Replacements in an antibody Fv against a Bacteroides efflux protein

The target is an outer membrane efflux protein from Bacteroides oleiciplenus YIT 12058, possibly a single domain of it.

Target (residues written without a prefix): MYSEIEQAVADMNGQADEFYQADRQEEAMKIAHQLNLRKYEEGLVSAIDLHTSANRLMQARAEKLNARLKYSLKKRLVNYYKGEPFIGE

Starting Fv (heavy chain H: and light chain L:, each numbered sequentially): VH: EVQLLESGGDLIQPGGSLRLSCAASGVDFDLLYMSWVRQAPGKGLEWVSIIYPGGSTYYADSVKGRFTISRDNSKNTLYLQMHSLRAEDTAVYYCARPSALLTIIVWGKGTTVTVSS VL: DIVMTQSPSFLSASVGDRVTITCRASQGNSLGLAWYQQKPGKAPKLLIQAALILQSGVPSRFSGSGSGTEFTLTISSLQPEDFATYYCQQGYGNSLTFGQGTKVEIK

Here is the predicted structure of the unmutated complex.
């Protein structure tokens, strides 16, 4: 029981760290795509390059959303353990 | 859009303690990076502290051991607990929301801390 | 520990002038490099992210350049509302570091 609460909190914090990494990746891909858009408008990169950075951004956004949803589930588990009687009724 | 509002700035004597609060409005406070930045009168910006999603905290050397950053996710509130205050801690304290790349996207309006006899 | 050095610390210029502010970092991180504008009595405002990316609503006369350890903010034609102090900032590791600021005054 006590060990399960400690594990659930550790899992929630680990998922917050995974969210942090996905958030960094999404931000980096967003910036890369913004730069590619400017270069495309100047004729410096191809339409293929632009589509590639757009696809990478979309993938990073999906991974960020997924990491956020997983965090929400881990948080609900922590709240569940905190809300239950420590000894069964 | 996240909005930040600081409170708790006051006039206090050297050696005293003070707790600053920052109310955040908007989305998903739990997963925000939050930071404090200060500015002494007539001086530049100085980073003070940051708290990450998951609760890891980091401090500038000038405040380490005296200041504690914390958050209450249920109240969407960031705190800065200050102890052993010194005259050089006199500043406007800004609540800040950094991006994942540690660029500050949102600034609060600031709260003033004055440490003098 | 990162040291951020801005130059000049102070400049005076006329409306219409081209203004250039430099920021040197002891270690580079272009993705974390930002420029802020601060007017007296106000909180700072983000102008440029990732050394190069102009924030929404920032006039096109502002531009950022540079990479590695040297970065530049340029105002192509100074306007009266650009009277402010400008800061560069970099996140590195788990710390944020600001330059000392550049105060721009209109002649």
């Amino acid at each position: 029981m006590y060990s399960e609460i400690e594990q659930a909190v550790a899992d929630m914090n680990g998922q917050a760290d995974e969210f942090y990494q996905a958030d960094r990746q999404e931000e980096a891909m967003k910036i890369a795509h913004q730069l590619n858009l400017r270069k495309y408008e100047e004729g410096l990169v191809s339409a293929i390059d632009l589509h590639t950075s757009a696809n990478r951004l979309m993938q990073a956004r999906a991974e960020k959303l997924n990491a956020r949803l997983k965090y929400s589930l881990k948080k609900r588990l922590v709240n569940y353990y905190k809300g239950e009687p420590f000894i069964g009724e | 859009e996240v909005q930040l509002l600081e409170s708790g700035g006051d006039l206090i004597q050297p050696g005293g303690s003070l707790r600053l609060s920052c109310a955040a409005s908007g989305v998903d406070f739990d997963l925000l990076y939050m930071s404090w930045v200060r500015q002494a009168p007539g001086k530049g910006l100085e980073w003070v502290s940051i708290i990450y999603p998951g609760g890891s905290t980091y401090y500038a050397d000038s405040v380490k051991g005296r200041f504690t950053i914390s958050r209450d996710n249920s109240k969407n509130t960031l705190y800065l607990q200050m102890h052993s205050l010194r005259a050089e801690d006199t500043a406007v304290y800004y609540c800040a929301r950094p991006s994942a790349l540690l660029t500050i996207i949102v600034w609060g309006k600031g709260t003033t801390v004055t440490v003098s006899s | 520990d990162i040291v951020m050095t801005q130059s000049p610390s102070f400049l005076s210029a006329s409306v219409g002038d081209r203004v250039t502010i430099t920021c040197r970092a002891s270690q580079g991180n272009s993705l974390g490099l930002a420029w802020y504008q601060q007017k007296p009595g106000k909180a700072p405002k983000l102008l440029i992210q990732a050394a190069l990316i102009l924030q929404s609503g920032v006039p096109s006369r502002f531009s950022g350049s540079g990479s590695g350890t040297e970065f530049t903010l340029t105002i192509s034609s100074l306007q009266p509302e650009d009277f402010a102090t400008y800061y560069c900032q970099q996140g590195y590791g788990n710390s944020l570091t600001f330059g000392q600021g550049t105060k721009v005054e209109i002649k």

All structures and binding changes here come from computational prediction, and none is measured in the lab.

1. H:Y33F with H:A100R is predicted to make the binder bind the target far worse than the starting design, our first reference. In the reference, H:Y33 in CDR-H1 rests against target Y20, and H:A100 in CDR-H3 sits against D23 and R24. The mutant cannot be placed reliably on the target, so there are no new contacts to read. Arginine may be too long for the alanine's site and would bring positive charge near R24, but the missing tyrosine hydroxyl could also matter. Neither replacement is kept.

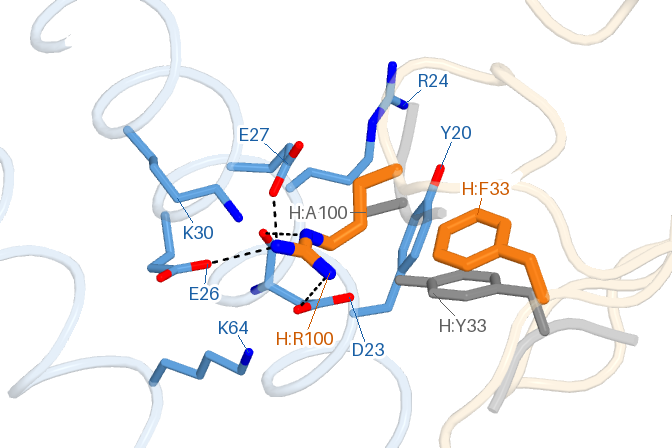
H:A100R and H:Y33F near target Y20, D23, R24 and E27, with old side chains in gray, new ones in orange and target residues in blue. Only one of the repeated predictions is pictured each time, with dashes for its possible hydrogen bonds; a bond that most other predictions lack is treated as absent in the text.

2. If we introduce H:D30Q, H:Y33F and H:G54V, we see much looser predicted binding. H:D30 in CDR-H1 forms a salt bridge with K75 and both touches and hydrogen-bonds to Y71. Neutral glutamine keeps only the nonpolar contact with Y71. H:F33 still meets Y20, and H:V54 in CDR-H2 lies against A16 and D17, where glycine only grazed N13 and A16. The hydrogen bond from framework residue L:Q49 to E27 also disappears. The lost polar contacts may outweigh what valine adds, although H:Y33F is common to both mutants so far. The reference stays.

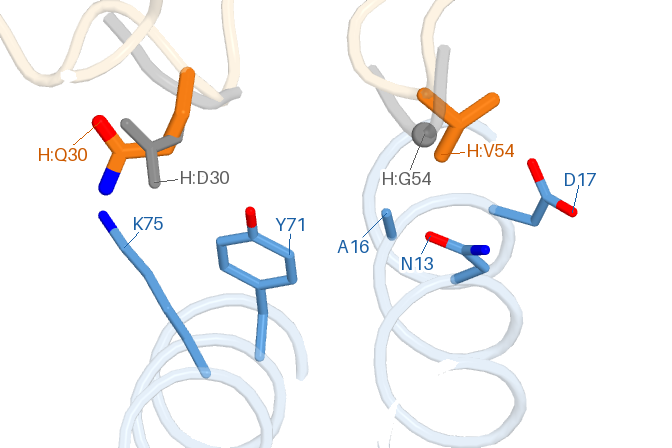
H:G54V and H:D30Q with target N13, A16, D17, Y71 and K75.

3. In comparison to the reference, the binder carrying H:D30T, H:L31M and L:L52F shows a predicted loss of affinity. Threonine at H:30 makes no lasting target contact. H:L31 in CDR-H1 nestles among F19, R68 and Y71, whereas methionine reaches only F19 and R68. In CDR-L2, L:L52 touches L35 and makes a backbone hydrogen bond to R38, but phenylalanine merely brushes R38. H:P53 gains F19 and L:I53 gains I31, while L:Q49 loses its bond to E27. All three replaced sites give up contacts, so the cost may be shared, and the mutant is set aside.

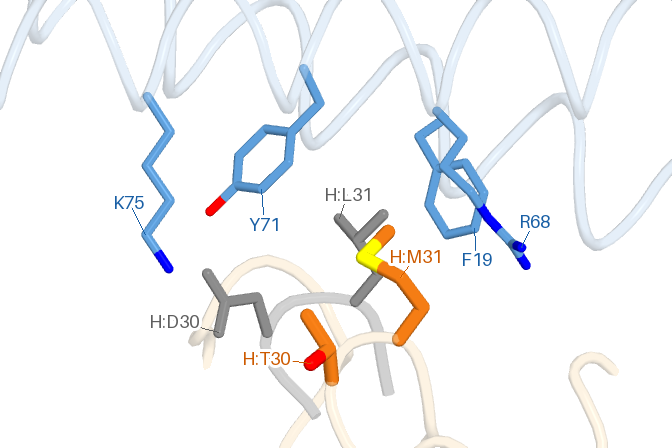
H:L31M and H:D30T with target F19, R68, Y71 and K75.

4. H:D30N with H:L101V makes the binder bind worse in the model. Asparagine has nearly the shape of aspartate and preserves its interactions with Y71, but without the charge it forms no salt bridge to K75. H:V101 in CDR-H3 touches E27 as leucine did. Again L:I53 picks up I31 and L:Q49 lets go of E27. The missing charge is a plausible cause, though the shorter side chain at H:101 is not tested separately. The reference is unchanged.

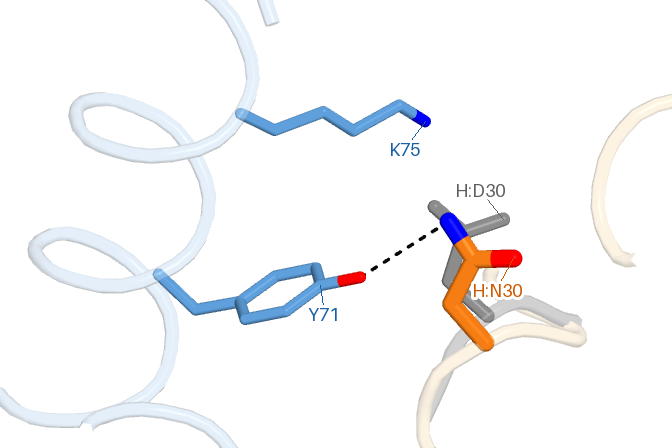
H:D30N with target Y71 and K75.

5. If we introduce L:L31A and L:Q49L, predicted binding holds about steady. Shortening L:L31 in CDR-L1 leaves only a faint contact with target I31. Meanwhile leucine at L:49 trades the hydrogen bond to E27 for a hydrophobic contact with I31. One leucine may be standing in for the other, which also suggests that the L:Q49 hydrogen bond is not essential. With no gain, the pair is not carried forward.

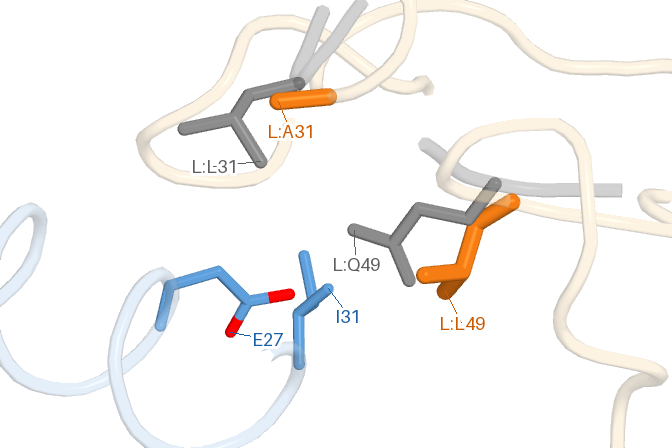
L:Q49L and L:L31A with target E27 and I31.

6. Against the reference, the binder carrying H:Y52F, L:L52A and L:I53L shows essentially no change in predicted affinity. H:Y52 in CDR-H2 lies against Y20, a contact that phenylalanine does not hold here. L:A52 loses the backbone bond to R38 and only skims L35. Leucine at L:53 covers Q34 and L35 as isoleucine did, and L:Q49 gains a contact with I31. The side chains at H:52 and L:52 appear to tolerate trimming, unless gains elsewhere mask a cost. We keep the reference.

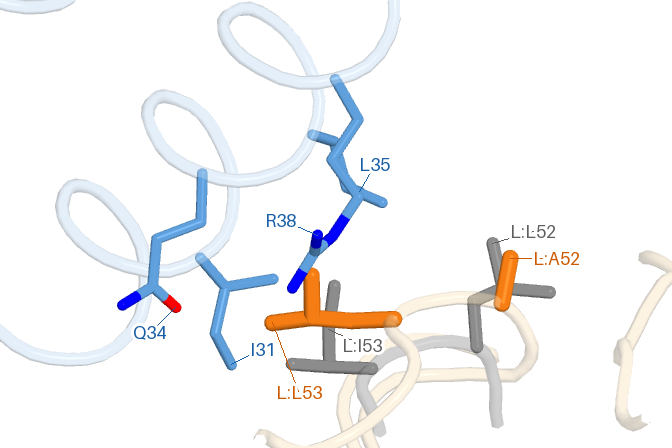
L:I53L and L:L52A with target I31, Q34, L35 and R38.

7. H:L31I with L:L52R is expected to make the binder bind worse. Isoleucine retains F19 and R68 but loses Y71, as methionine did, and neighboring H:D30 loses its hold on Y71 too. L:R52 still touches L35 but no longer bonds to R38, and L:I53 adds I31. Because mutant 6 loses that R38 bond without evident cost, the disturbance around Y71 is the more suggestive change: leucine's branching may fit this site best. A positive charge near R38 could also contribute. Both replacements are dropped.

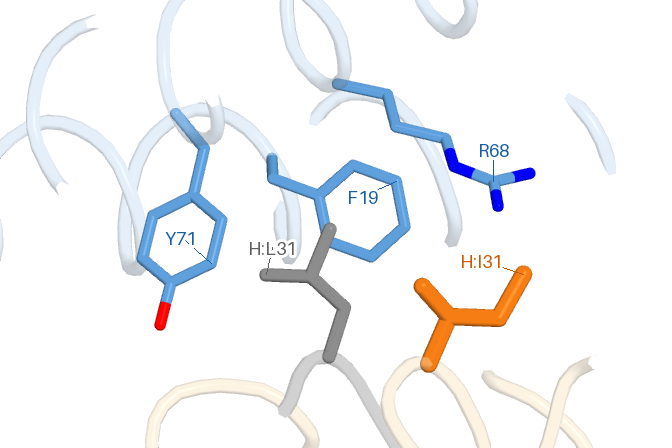
H:L31I with target F19, R68 and Y71.

8. If we introduce H:D30E and H:Y33D, the model gives far looser binding. The longer glutamate keeps the K75 salt bridge but loses Y71. H:D33 touches and hydrogen-bonds to Y20 and forms a salt bridge with R24, while the H:A100 backbone gains a bond to E27. These new polar contacts do not explain the large drop. Possibly aspartate is costly to strip of water and fills the space beside Y20 poorly. With H:Y33F also appearing only in much weaker mutants, the whole tyrosine may matter. The reference stands.

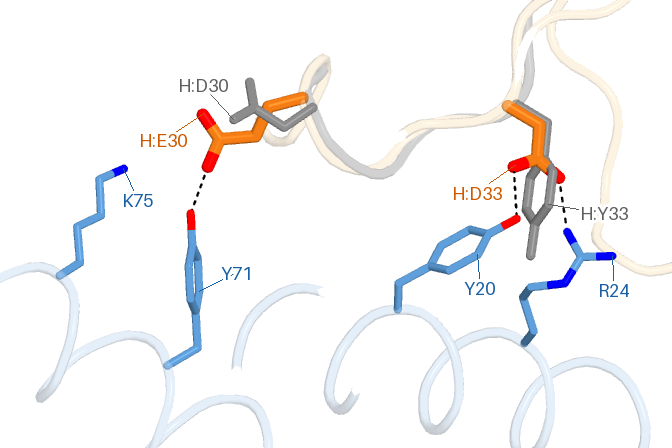
H:D30E and H:Y33D with target Y20, R24, Y71 and K75, the old binder laid onto the new pose.

9. Compared with the reference, the binder carrying H:P53K, H:A100V and L:A50R shows a large predicted loss of affinity. Beforehand, H:P53 in CDR-H2 just reaches A16, H:A100 sits against D23 and R24, and L:A50 in CDR-L2 meets I31. Afterward, no dependable binding arrangement emerges. Both alanines are enlarged, and two positive charges arrive opposite nonpolar residues, so crowding and charge burial are each possible. None of the three is retained.

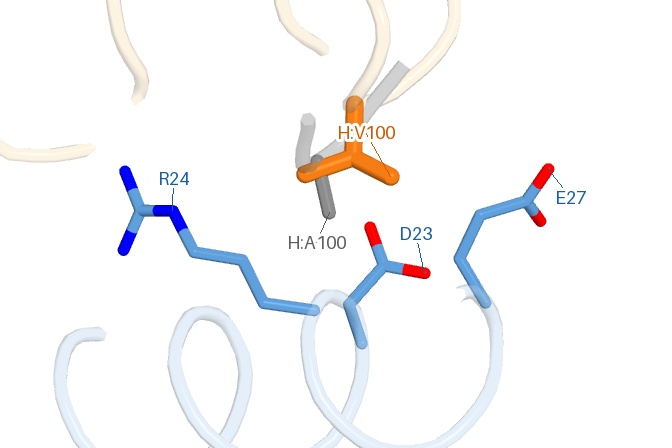
H:A100V with target D23, R24 and E27.

10. H:P53I with L:I53L is predicted to make the binder bind better. Where proline only grazed A16, H:I53 settles against both A16 and F19, a nonpolar patch well suited to an aliphatic side chain. L:L53 keeps Q34 and L35 and extends to I31. H:S99 in CDR-H3 gains a hydrogen bond to E27, while H:D30 stops leaning on Y71. L:I53L brought no net gain in mutant 6, which hints at H:P53I, but neither is tested alone. This mutant becomes the reference.

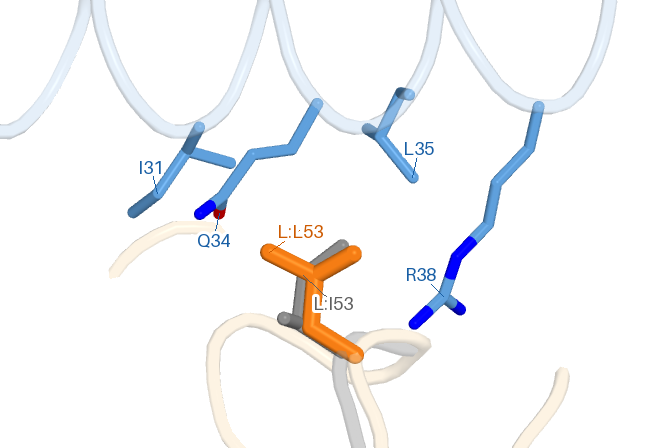
L:I53L with target I31, Q34, L35 and R38.

11. If we introduce H:D30L and L:L53F, we expect looser binding than the new reference. H:D30 now interacts only through its K75 salt bridge. Leucine can lie against the lysine but cannot pair with its charge. L:F53 keeps I31, Q34 and L35 and also reaches R38. That wider coverage either fails to repay the lost salt bridge or comes with an awkward fit of its own. Mutant 10 remains the reference.

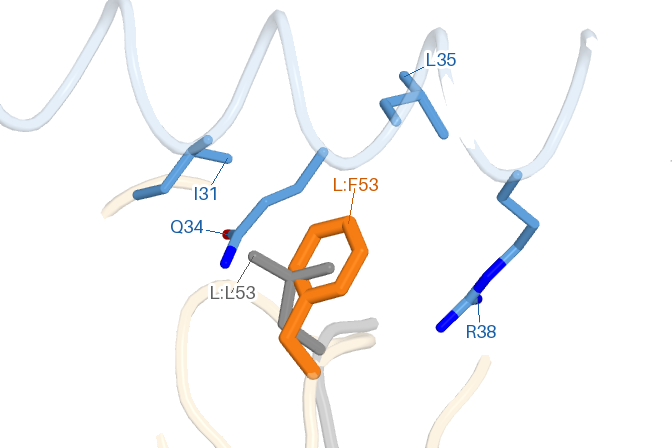
L:L53F with target I31, Q34, L35 and R38.

12. In comparison to the reference, the binder carrying H:Y52F and H:T57A shows a gain in predicted affinity. This time H:F52 stays against Y20, so the ring can make that contact without its hydroxyl. H:57 in CDR-H2 has no persistent target contact as either threonine or alanine. The L:L54 backbone gains a hydrogen bond to R38, and H:S99 loses its bond to E27. The contacts offer no clear reason for the gain. Both replacements are carried into the new reference.

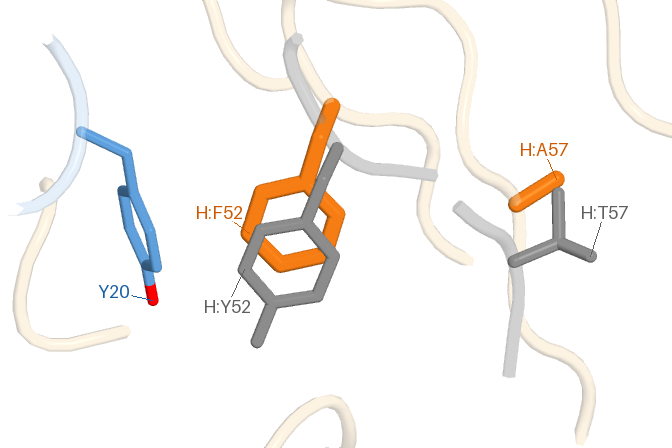
H:Y52F and H:T57A with target Y20.

13. H:G54S, L:L52A and L:Q55R together make the binder bind better in the prediction. H:S54 rests against N13, which glycine only brushed, and a small polar side chain is a reasonable partner for asparagine. L:A52 reduces the L35 contact to a light touch and skims R38. L:55 in CDR-L2 makes no stable target contact before or after. Elsewhere, H:I53 comes against A16, and both H:S99 and the H:A100 backbone form hydrogen bonds to E27. The heavy-chain loops may be seating more closely, though no single replacement can be credited. All three join the reference.

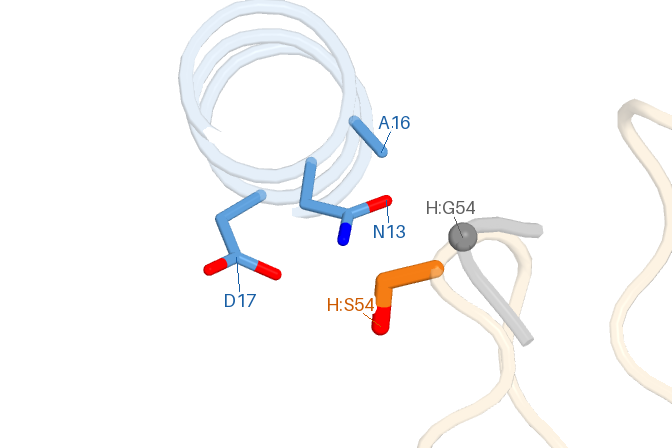
H:G54S with target N13, A16 and D17.

14. If we introduce H:D30E, H:S54R and L:A50L, predicted binding becomes much looser. In the reference these positions pair with K75, touch N13 and touch I31, respectively. The mutant finds no trustworthy position on the target, so the fate of those contacts is unknown. Every replacement lengthens a side chain at the interface. As in mutant 9, enlarging L:A50 may leave too little room beside I31. The reference remains mutant 13.

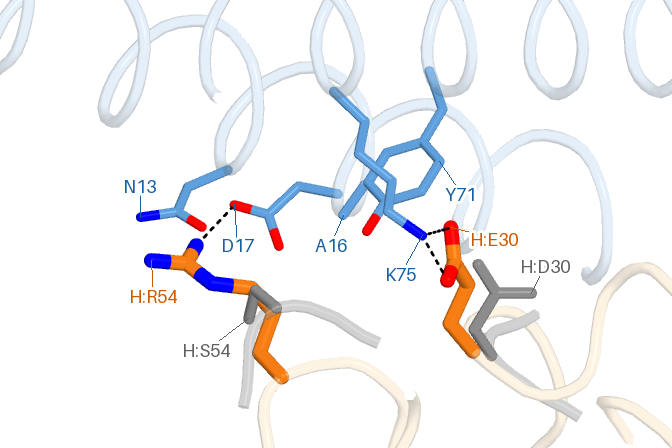
H:S54R and H:D30E with target N13, A16, D17, Y71 and K75.

15. Relative to the reference, the binder carrying H:S99G and L:A50T shows a large loss of computed affinity. Glycine removes the H:S99 hydrogen bond to E27 and may make CDR-H3 more flexible. L:T50 still touches I31 but brings extra bulk and a hydroxyl to a hydrophobic contact. Mutant 12 improves while losing the same H:S99 bond, so that loss alone seems an incomplete explanation. Loop flexibility or the fit at L:50 may supply the rest. Neither replacement is adopted.

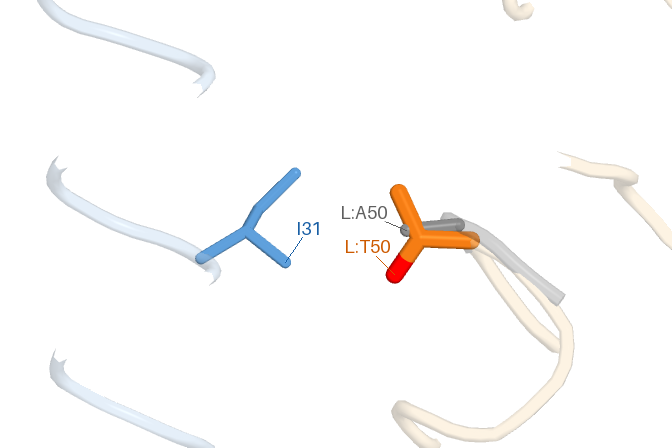
L:A50T with target I31.

16. H:S54R with L:G93L is predicted to make the binder bind worse. Arginine keeps N13 and reaches D17 to form a salt bridge, and H:D30 regains its interactions with Y71. However, H:I53 loses A16 and Y71, and H:L101 loses R24. In CDR-L3, L:G93 lightly touched Y20, while leucine has no steady contact. An exposed salt bridge may be worth less than the packing lost nearby, or leucine may distort a loop that needs glycine. The reference is kept.

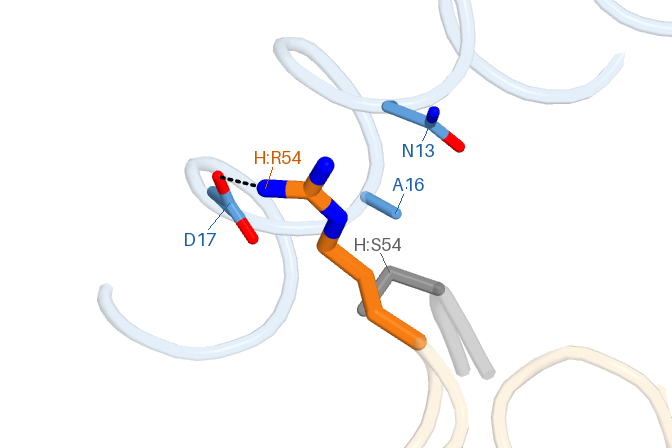
H:S54R with target N13, A16 and D17.

The best design is mutant 13, predicted to bind far better than the start and with a confidently modelled interface. It carries H:Y52F, H:P53I, H:G54S, H:T57A, L:L52A, L:I53L and L:Q55R.

Final Fv: VH: EVQLLESGGDLIQPGGSLRLSCAASGVDFDLLYMSWVRQAPGKGLEWVSIIFISGSAYYADSVKGRFTISRDNSKNTLYLQMHSLRAEDTAVYYCARPSALLTIIVWGKGTTVTVSS VL: DIVMTQSPSFLSASVGDRVTITCRASQGNSLGLAWYQQKPGKAPKLLIQAAALLRSGVPSRFSGSGSGTEFTLTISSLQPEDFATYYCQQGYGNSLTFGQGTKVEIK

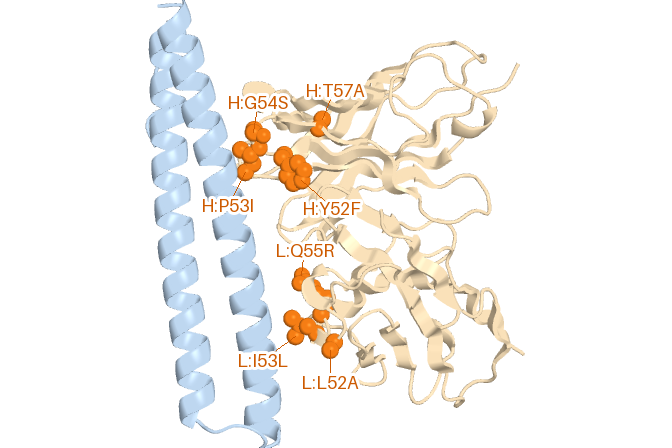
The final complex, with the target in pale blue, the binder in pale orange and side chains that differ from the start as orange spheres.

On this helical surface, the predictions favor acidic residues opposite R68 and K75, supplied by H:D28 and H:D30. They favor aliphatic side chains around F19 and Y71, from H:L31 and H:I53, with small H:S54 beside N13. Y20 takes aromatic partners, H:F52 and H:Y33, and the latter also hydrogen-bonds to D23 in the final design. At the center, small H:A100 and H:L101 lie against R24, and their backbones join H:S99 and L:Q49 in bonding to E27. The patch at I31, Q34 and L35 favors compact nonpolar residues such as L:L31, L:A50 and L:L53.

Since replacements are always tested in groups, the cautions are inferences. The predictions favor leaving H:D30, H:L31 and H:Y33 in place and avoiding larger residues at H:100 and L:50. They also argue against trading close packing for a new salt bridge, since both mutants that gain one are predicted to bind less well.